A minibinder for a helical face of CheA

The binder covers a helical surface of the CheA signal transduction histidine kinase from Allochromatium, where leucine, valine and phenylalanine side chains lie among polar and charged ones. It is a 68-residue minibinder that meets this surface with its first and third helices. All structures and outcomes here come from prediction, not from measurement.

Target: MRHLNHDVLDTLRETLGESDFFEVTNTFAQQFERQLQALRQHAECRELPECAHILHSLKGSAGNIGAQTLAEITQTFEQQIRGGDISLESMIEVLSSTINTTIDELRDSGYLGAAP

Starting binder: MMTEEERRWEELRRRLLRLFHRVRNGNKKERREVRRELEELKNQDLDEPLKEFIRVIEDFIEILDERD

This is the structural model for those sequences.
Amino acid sequence: MRHLNHDVLDTLRETLGESDFFEVTNTFAQQFERQLQALRQHAECRELPECAHILHSLKGSAGNIGAQTLAEITQTFEQQIRGGDISLESMIEVLSSTINTTIDELRDSGYLGAAP
Amino acid sequence: MMTEEERRWEELRRRLLRLFHRVRNGNKKERREVRRELEELKNQDLDEPLKEFIRVIEDFIEILDERD
Repeated sequence: MRHLNHDVLDTLRETLGESDFFEVTNTFAQQFERQLQALRQHAECRELPECAHILHSLKGSAGNIGAQTLAEITQTFEQQIRGGDISLESMIEVLSSTINTTIDELRDSGYLGAAP
Repeated sequence: MMTEEERRWEELRRRLLRLFHRVRNGNKKERREVRRELEELKNQDLDEPLKEFIRVIEDFIEILDERD
């Protein structure tokens, strides 16, 4: 339901103007997908430090662009990697679903572009 | 006509947009230079929305630096 922090997104939209705001939000949506792809590759090889680095970066970016649920879930998985109690396969499934839902909500709320 | 405050705000916004594009299109050396410029801007009296955009740019730099 509320995967987005609308206050953050609306503030950025007012700051940048619509055209530049959409360029920024689309850039980050593409980067979230690239980060998931990189995370999947490191998880497959069980490279936990690399996974933790990607999760840390994703958490910060998600929070600052207003993807608050993605930031919270990413923080949880980062903590689980550091504590040594994690299913990497389950992590990838949950993050993939969360990123897809976040991007769908960004689109449905008009944050990725105006309707044609 | 824009006031002097509105002109300064618009100039800062345009500068931040140019820094974002330099990060997006640049290499690690250029991202280091942009980070330095962002630190200088943080020392100025900036409105909170511009500070939030600076944080967004800094996070983007971190993403790209981890891949290089």

Each mutant carries replacements in the binder and is compared with the parent, the best design so far.

R55Y+I63T changes helix 3, where R55 grazes target N64 and I63 rests on target F28 and Q35. This mutant is predicted to bind less tightly than the parent. It has no reliable pose. Threonine may cover F28 poorly, but the tyrosine could equally be responsible.

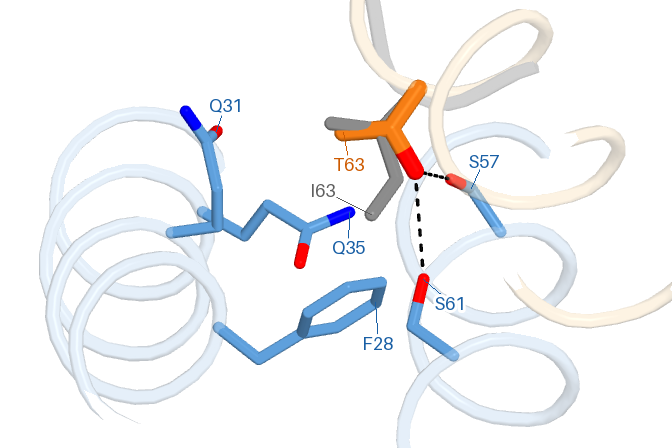
I63T near target F28, Q31 and Q35, with the old side chain gray, the new one orange and target residues blue. These views use one predicted model apiece and draw its polar contacts as dashes; the description keeps to bonds found in a majority of the models.

R24N replaces a helix 1 arginine that forms a salt bridge with target E23 and a hydrogen bond with target T27. It yields a looser predicted binder, with no dependable placement. Asparagine is short and neutral, so the lost charge pairing is a likely cause.

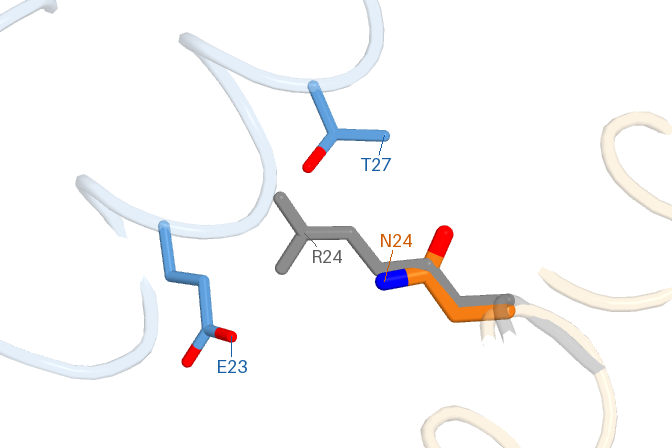
R24N laid onto the parent's pose, beside target E23 and T27.

L50D+F53W alters L50, which brushes target T15, and F53, which lies against target L16. The pair severely compromises predicted affinity, and the pose becomes uncertain. A charge near a nonpolar patch or an oversized ring could each be the trouble.

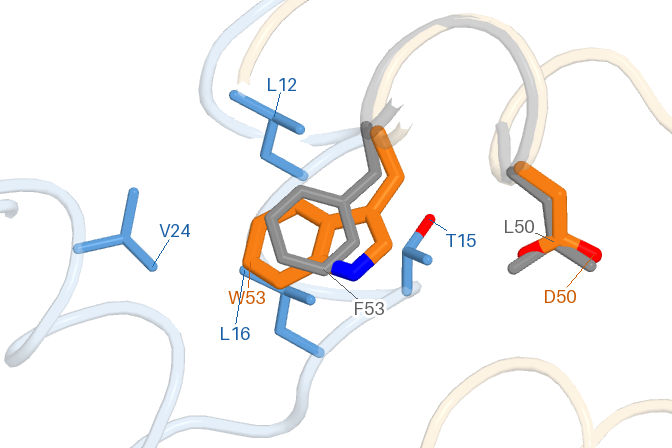
L50D+F53W laid onto the parent's pose, near target L12, T15, L16 and V24.

R55A trims the arginine at the fringe of target N64. This mutant is predicted to bind more avidly and becomes the parent. Alanine also only grazes N64, but hydrogen bonds appear from binder H21 to target E23 and from binder E62 and E66 to target S57. Alanine favors helices and may let the binder settle differently.

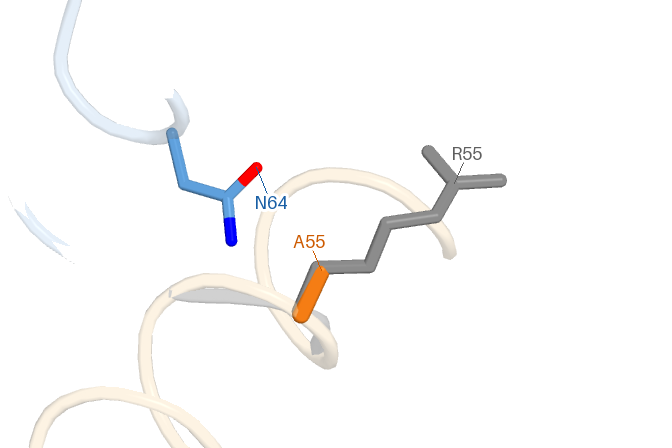
R55A beside target N64.

L64F replaces a helix 3 leucine that scarcely reaches target Q31. The model says it greatly strengthens the interface, so it joins R55A in the parent. The new ring makes no steady target contact. Binder R13 shifts its hydrogen bond from the backbone of target L16 to that of T15 and loses a salt bridge to target D20, which now bonds with binder H21. Binder F20 leaves target T27. The effect seems indirect, perhaps through the binder's own packing, and the contacts do not explain its size.

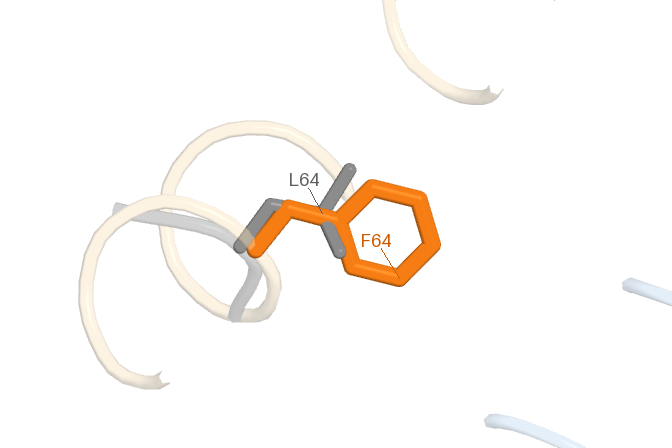
L64F with the old binder laid onto the new pose and no target residue close enough to draw.

R24F removes an arginine that now bridges both D20 and E23 on the target. Taken alone, it is expected to bind far less tightly than the parent. No convincing pose emerges. Like asparagine, phenylalanine cannot pair with these acids, which suggests that bulk is no substitute for charge.

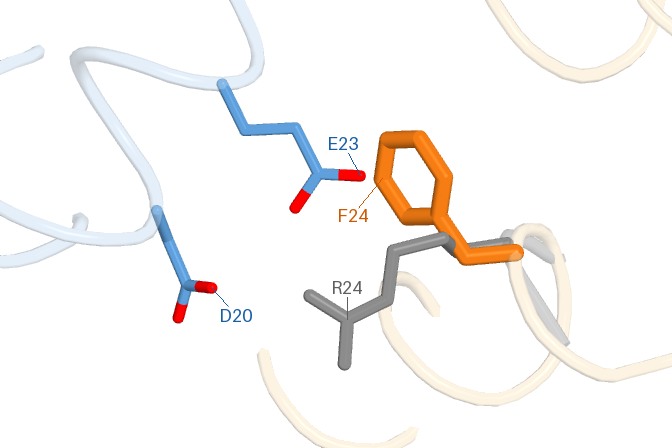
R24F laid onto the parent's pose, beside target D20 and E23.

R24F+R67L combines that replacement with one at R67, which hydrogen-bonds to target Q31 and lies against the like-charged target R34. The result is a much looser predicted binder without a settled pose. Any relief of repulsion evidently cannot make up for R24F.

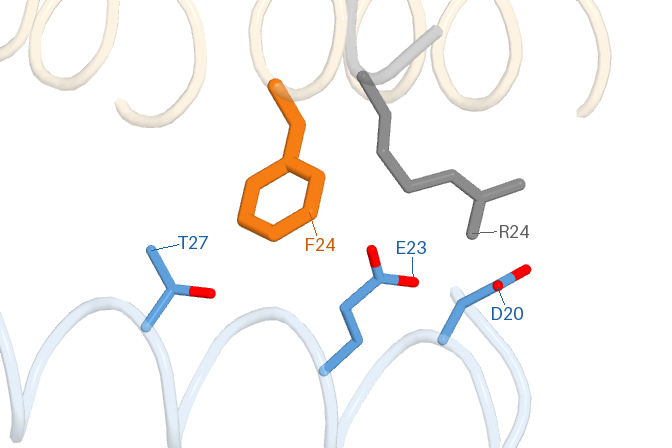
R24F from the double mutant, near target D20, E23 and T27.

H21V+F60V changes H21, hydrogen-bonded to target D20, and F60, which covers target V24, T27 and F28. Predicted affinity falls sharply, and no pose is trustworthy. Valine offers no side-chain hydrogen bond at 21 and less reach at 60, and either loss could matter.

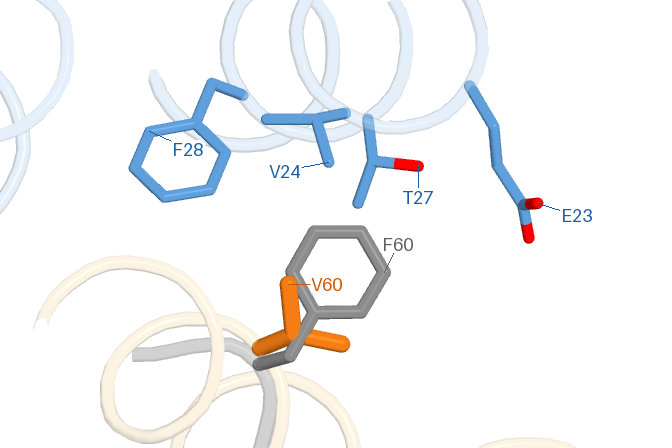
F60V laid onto the parent's pose, near target V24, T27 and F28.

L50F enlarges the leucine that brushes target T15. The mutant is expected to bind about as well as the parent, which stays. The ring packs against T15, and binder A55 against target N64, but extra contact at these edges seems to add little.

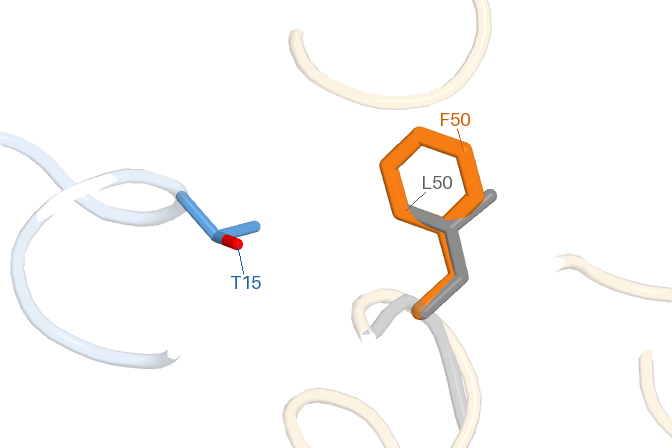
L50F beside target T15.

F20L+F60L replaces binder F20, lying on target D20 and V24, and binder F60, lying on target V24, T27 and F28. The model says the pair strengthens the interface, and both replacements enter the parent. Binder L20 keeps the same partners, while L60 keeps T27 and F28. Smaller, flexible side chains may fit this surface more comfortably, though neither can be credited alone.

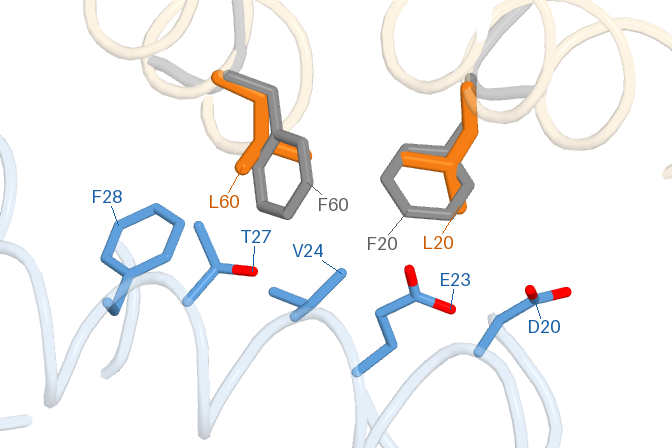
F20L+F60L near target D20, V24, T27 and F28.

P49A replaces a helix 3 proline resting on target T11. The mutant is predicted to bind about as tightly as the parent, and it is not kept. Alanine only skims target T11 and T15, while binder E52 gains contact with target V8, L12 and N64, possibly offsetting the loss.

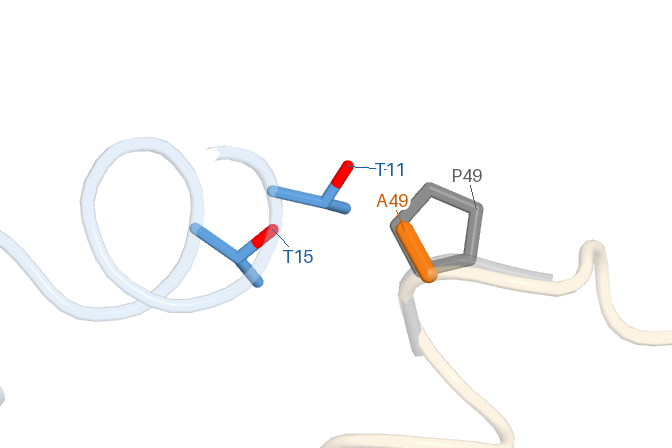
P49A beside target T11 and T15.

L20D+H21F changes binder L20, against target D20 and V24, and binder H21, which bonds to target D20. It yields a far looser predicted binder with no clear pose. The new aspartate would face an acidic target residue, and phenylalanine cannot replace histidine's hydrogen bond, so both are suspects.

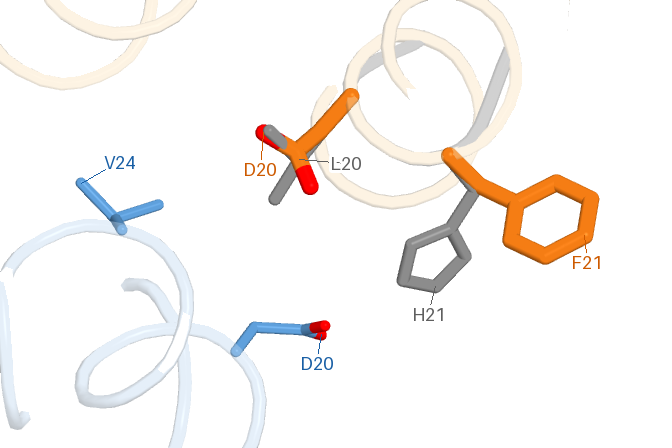
L20D+H21F laid onto the parent's pose, beside target D20 and V24.

R24F+R67L returns on the current parent, where R24 still bridges target D20 and E23 and R67 still abuts target R34. It again badly compromises predicted affinity and leaves the pose unresolved. The leucines at 20 and 60 apparently do not lessen the need for R24.

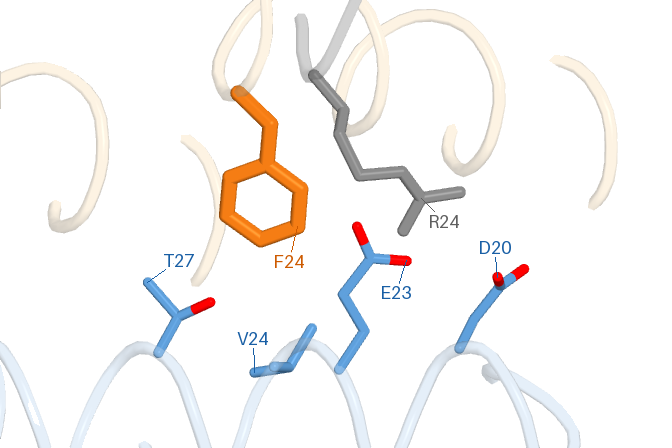
R24F from the repeated pair, near target D20, E23, V24 and T27.

L60E replaces the leucine on target T27 and F28. This mutant is expected to bind far less avidly than the parent. It finds no secure pose, probably because burying a carboxylate against a nonpolar surface strips away water without supplying a partner charge.

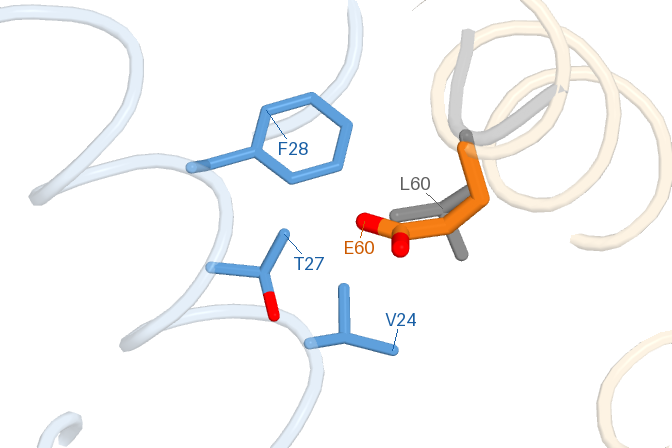
L60E laid onto the parent's pose, near target V24, T27 and F28.

A55R restores arginine where alanine grazes target N64. The model says the interface is about as strong as before, and the parent keeps alanine. Arginine now packs against N64. The earlier advantage of alanine thus seems to depend on the surrounding design.

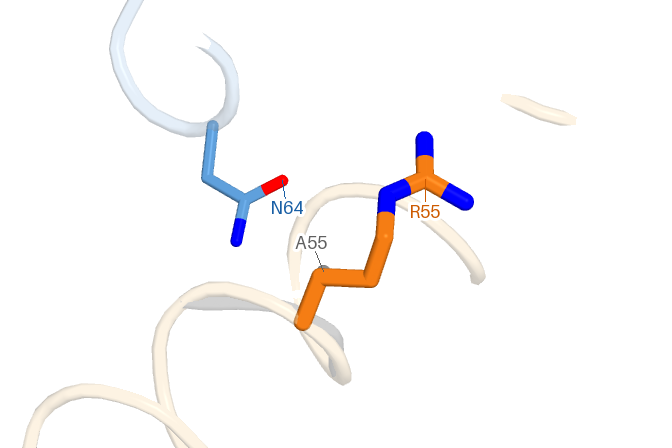
A55R beside target N64.

I63Y replaces an isoleucine that now sits on target T27 and Q31. The mutant is predicted to bind much less tightly than the parent. Tyrosine keeps those partners, reaches target R34 and hydrogen-bonds to target Q30, but binder D59 loses target S61 and binder E66 loses its bond to Q31. The larger ring may displace helix 3, so new local contacts need not mean a better interface.

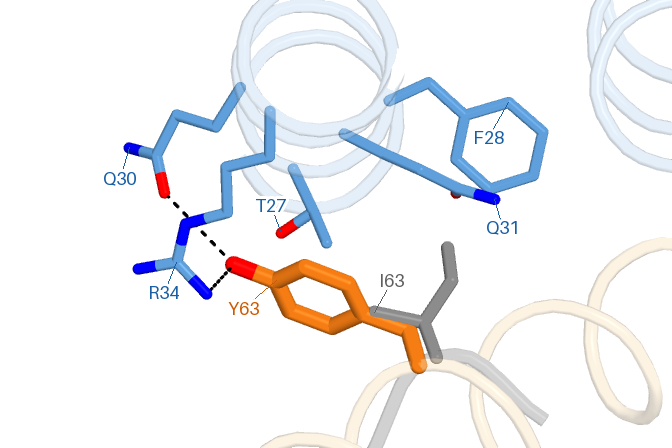
I63Y among target T27, F28, Q30, Q31 and R34.

R13T shortens a helix 1 arginine that lies along target T15 and hydrogen-bonds to its backbone. It yields a looser predicted binder, so the parent stands. Threonine hardly reaches T15, presumably too short for that bond, and a new contact between binder E52 and target L12 does not compensate.

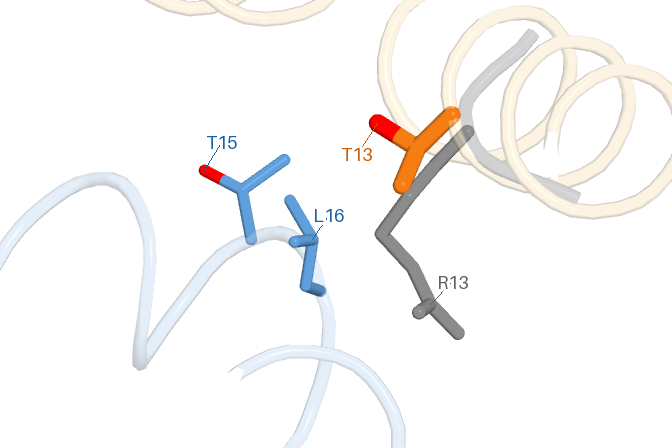
R13T near target T15 and L16.

The best design carries F20L+R55A+F60L+L64F. Its modelled interface is confident, and it is predicted to bind far better than the starting binder.

Final binder: MMTEEERRWEELRRRLLRLLHRVRNGNKKERREVRRELEELKNQDLDEPLKEFIAVIEDLIEIFDERD

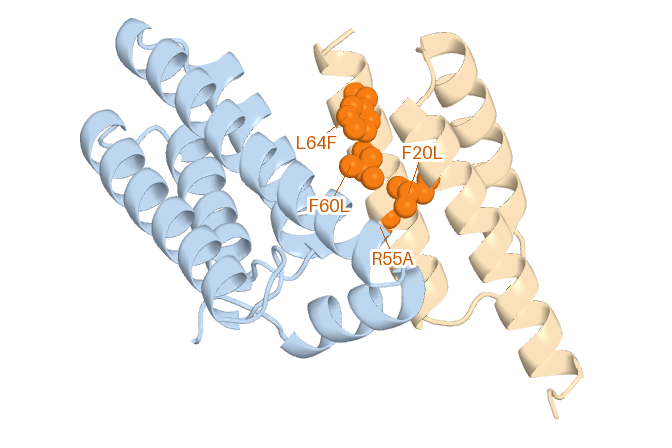
The final complex, with the target pale blue, the binder pale orange and side chains that differ from the start as orange spheres.

The predictions favor a nonpolar center of moderate bulk. Binder L20 and L60, introduced together, cover target V24, T27 and F28, with I63 alongside on target T27 and Q31. Binder W9, L17, F53 and V56 extend the cover over target L12, T15 and L16, although none is varied alone. Phenylalanine is favored at binder position 64, despite making no steady target contact.

Around that center, the predictions favor long or hydrogen-bonding side chains: R24 for target D20 and E23, and R13 for the backbone of target T15. Binder H21 and D59 bond to target D20 and N64 respectively, though their separate worth is untested. Binder positions 49, 50 and 55 tolerate some variation. The changes to avoid are a neutral residue at 24, an acid at 60, a short side chain at 13, tyrosine at 63 and, less certainly, an acid at 20 facing the target's own.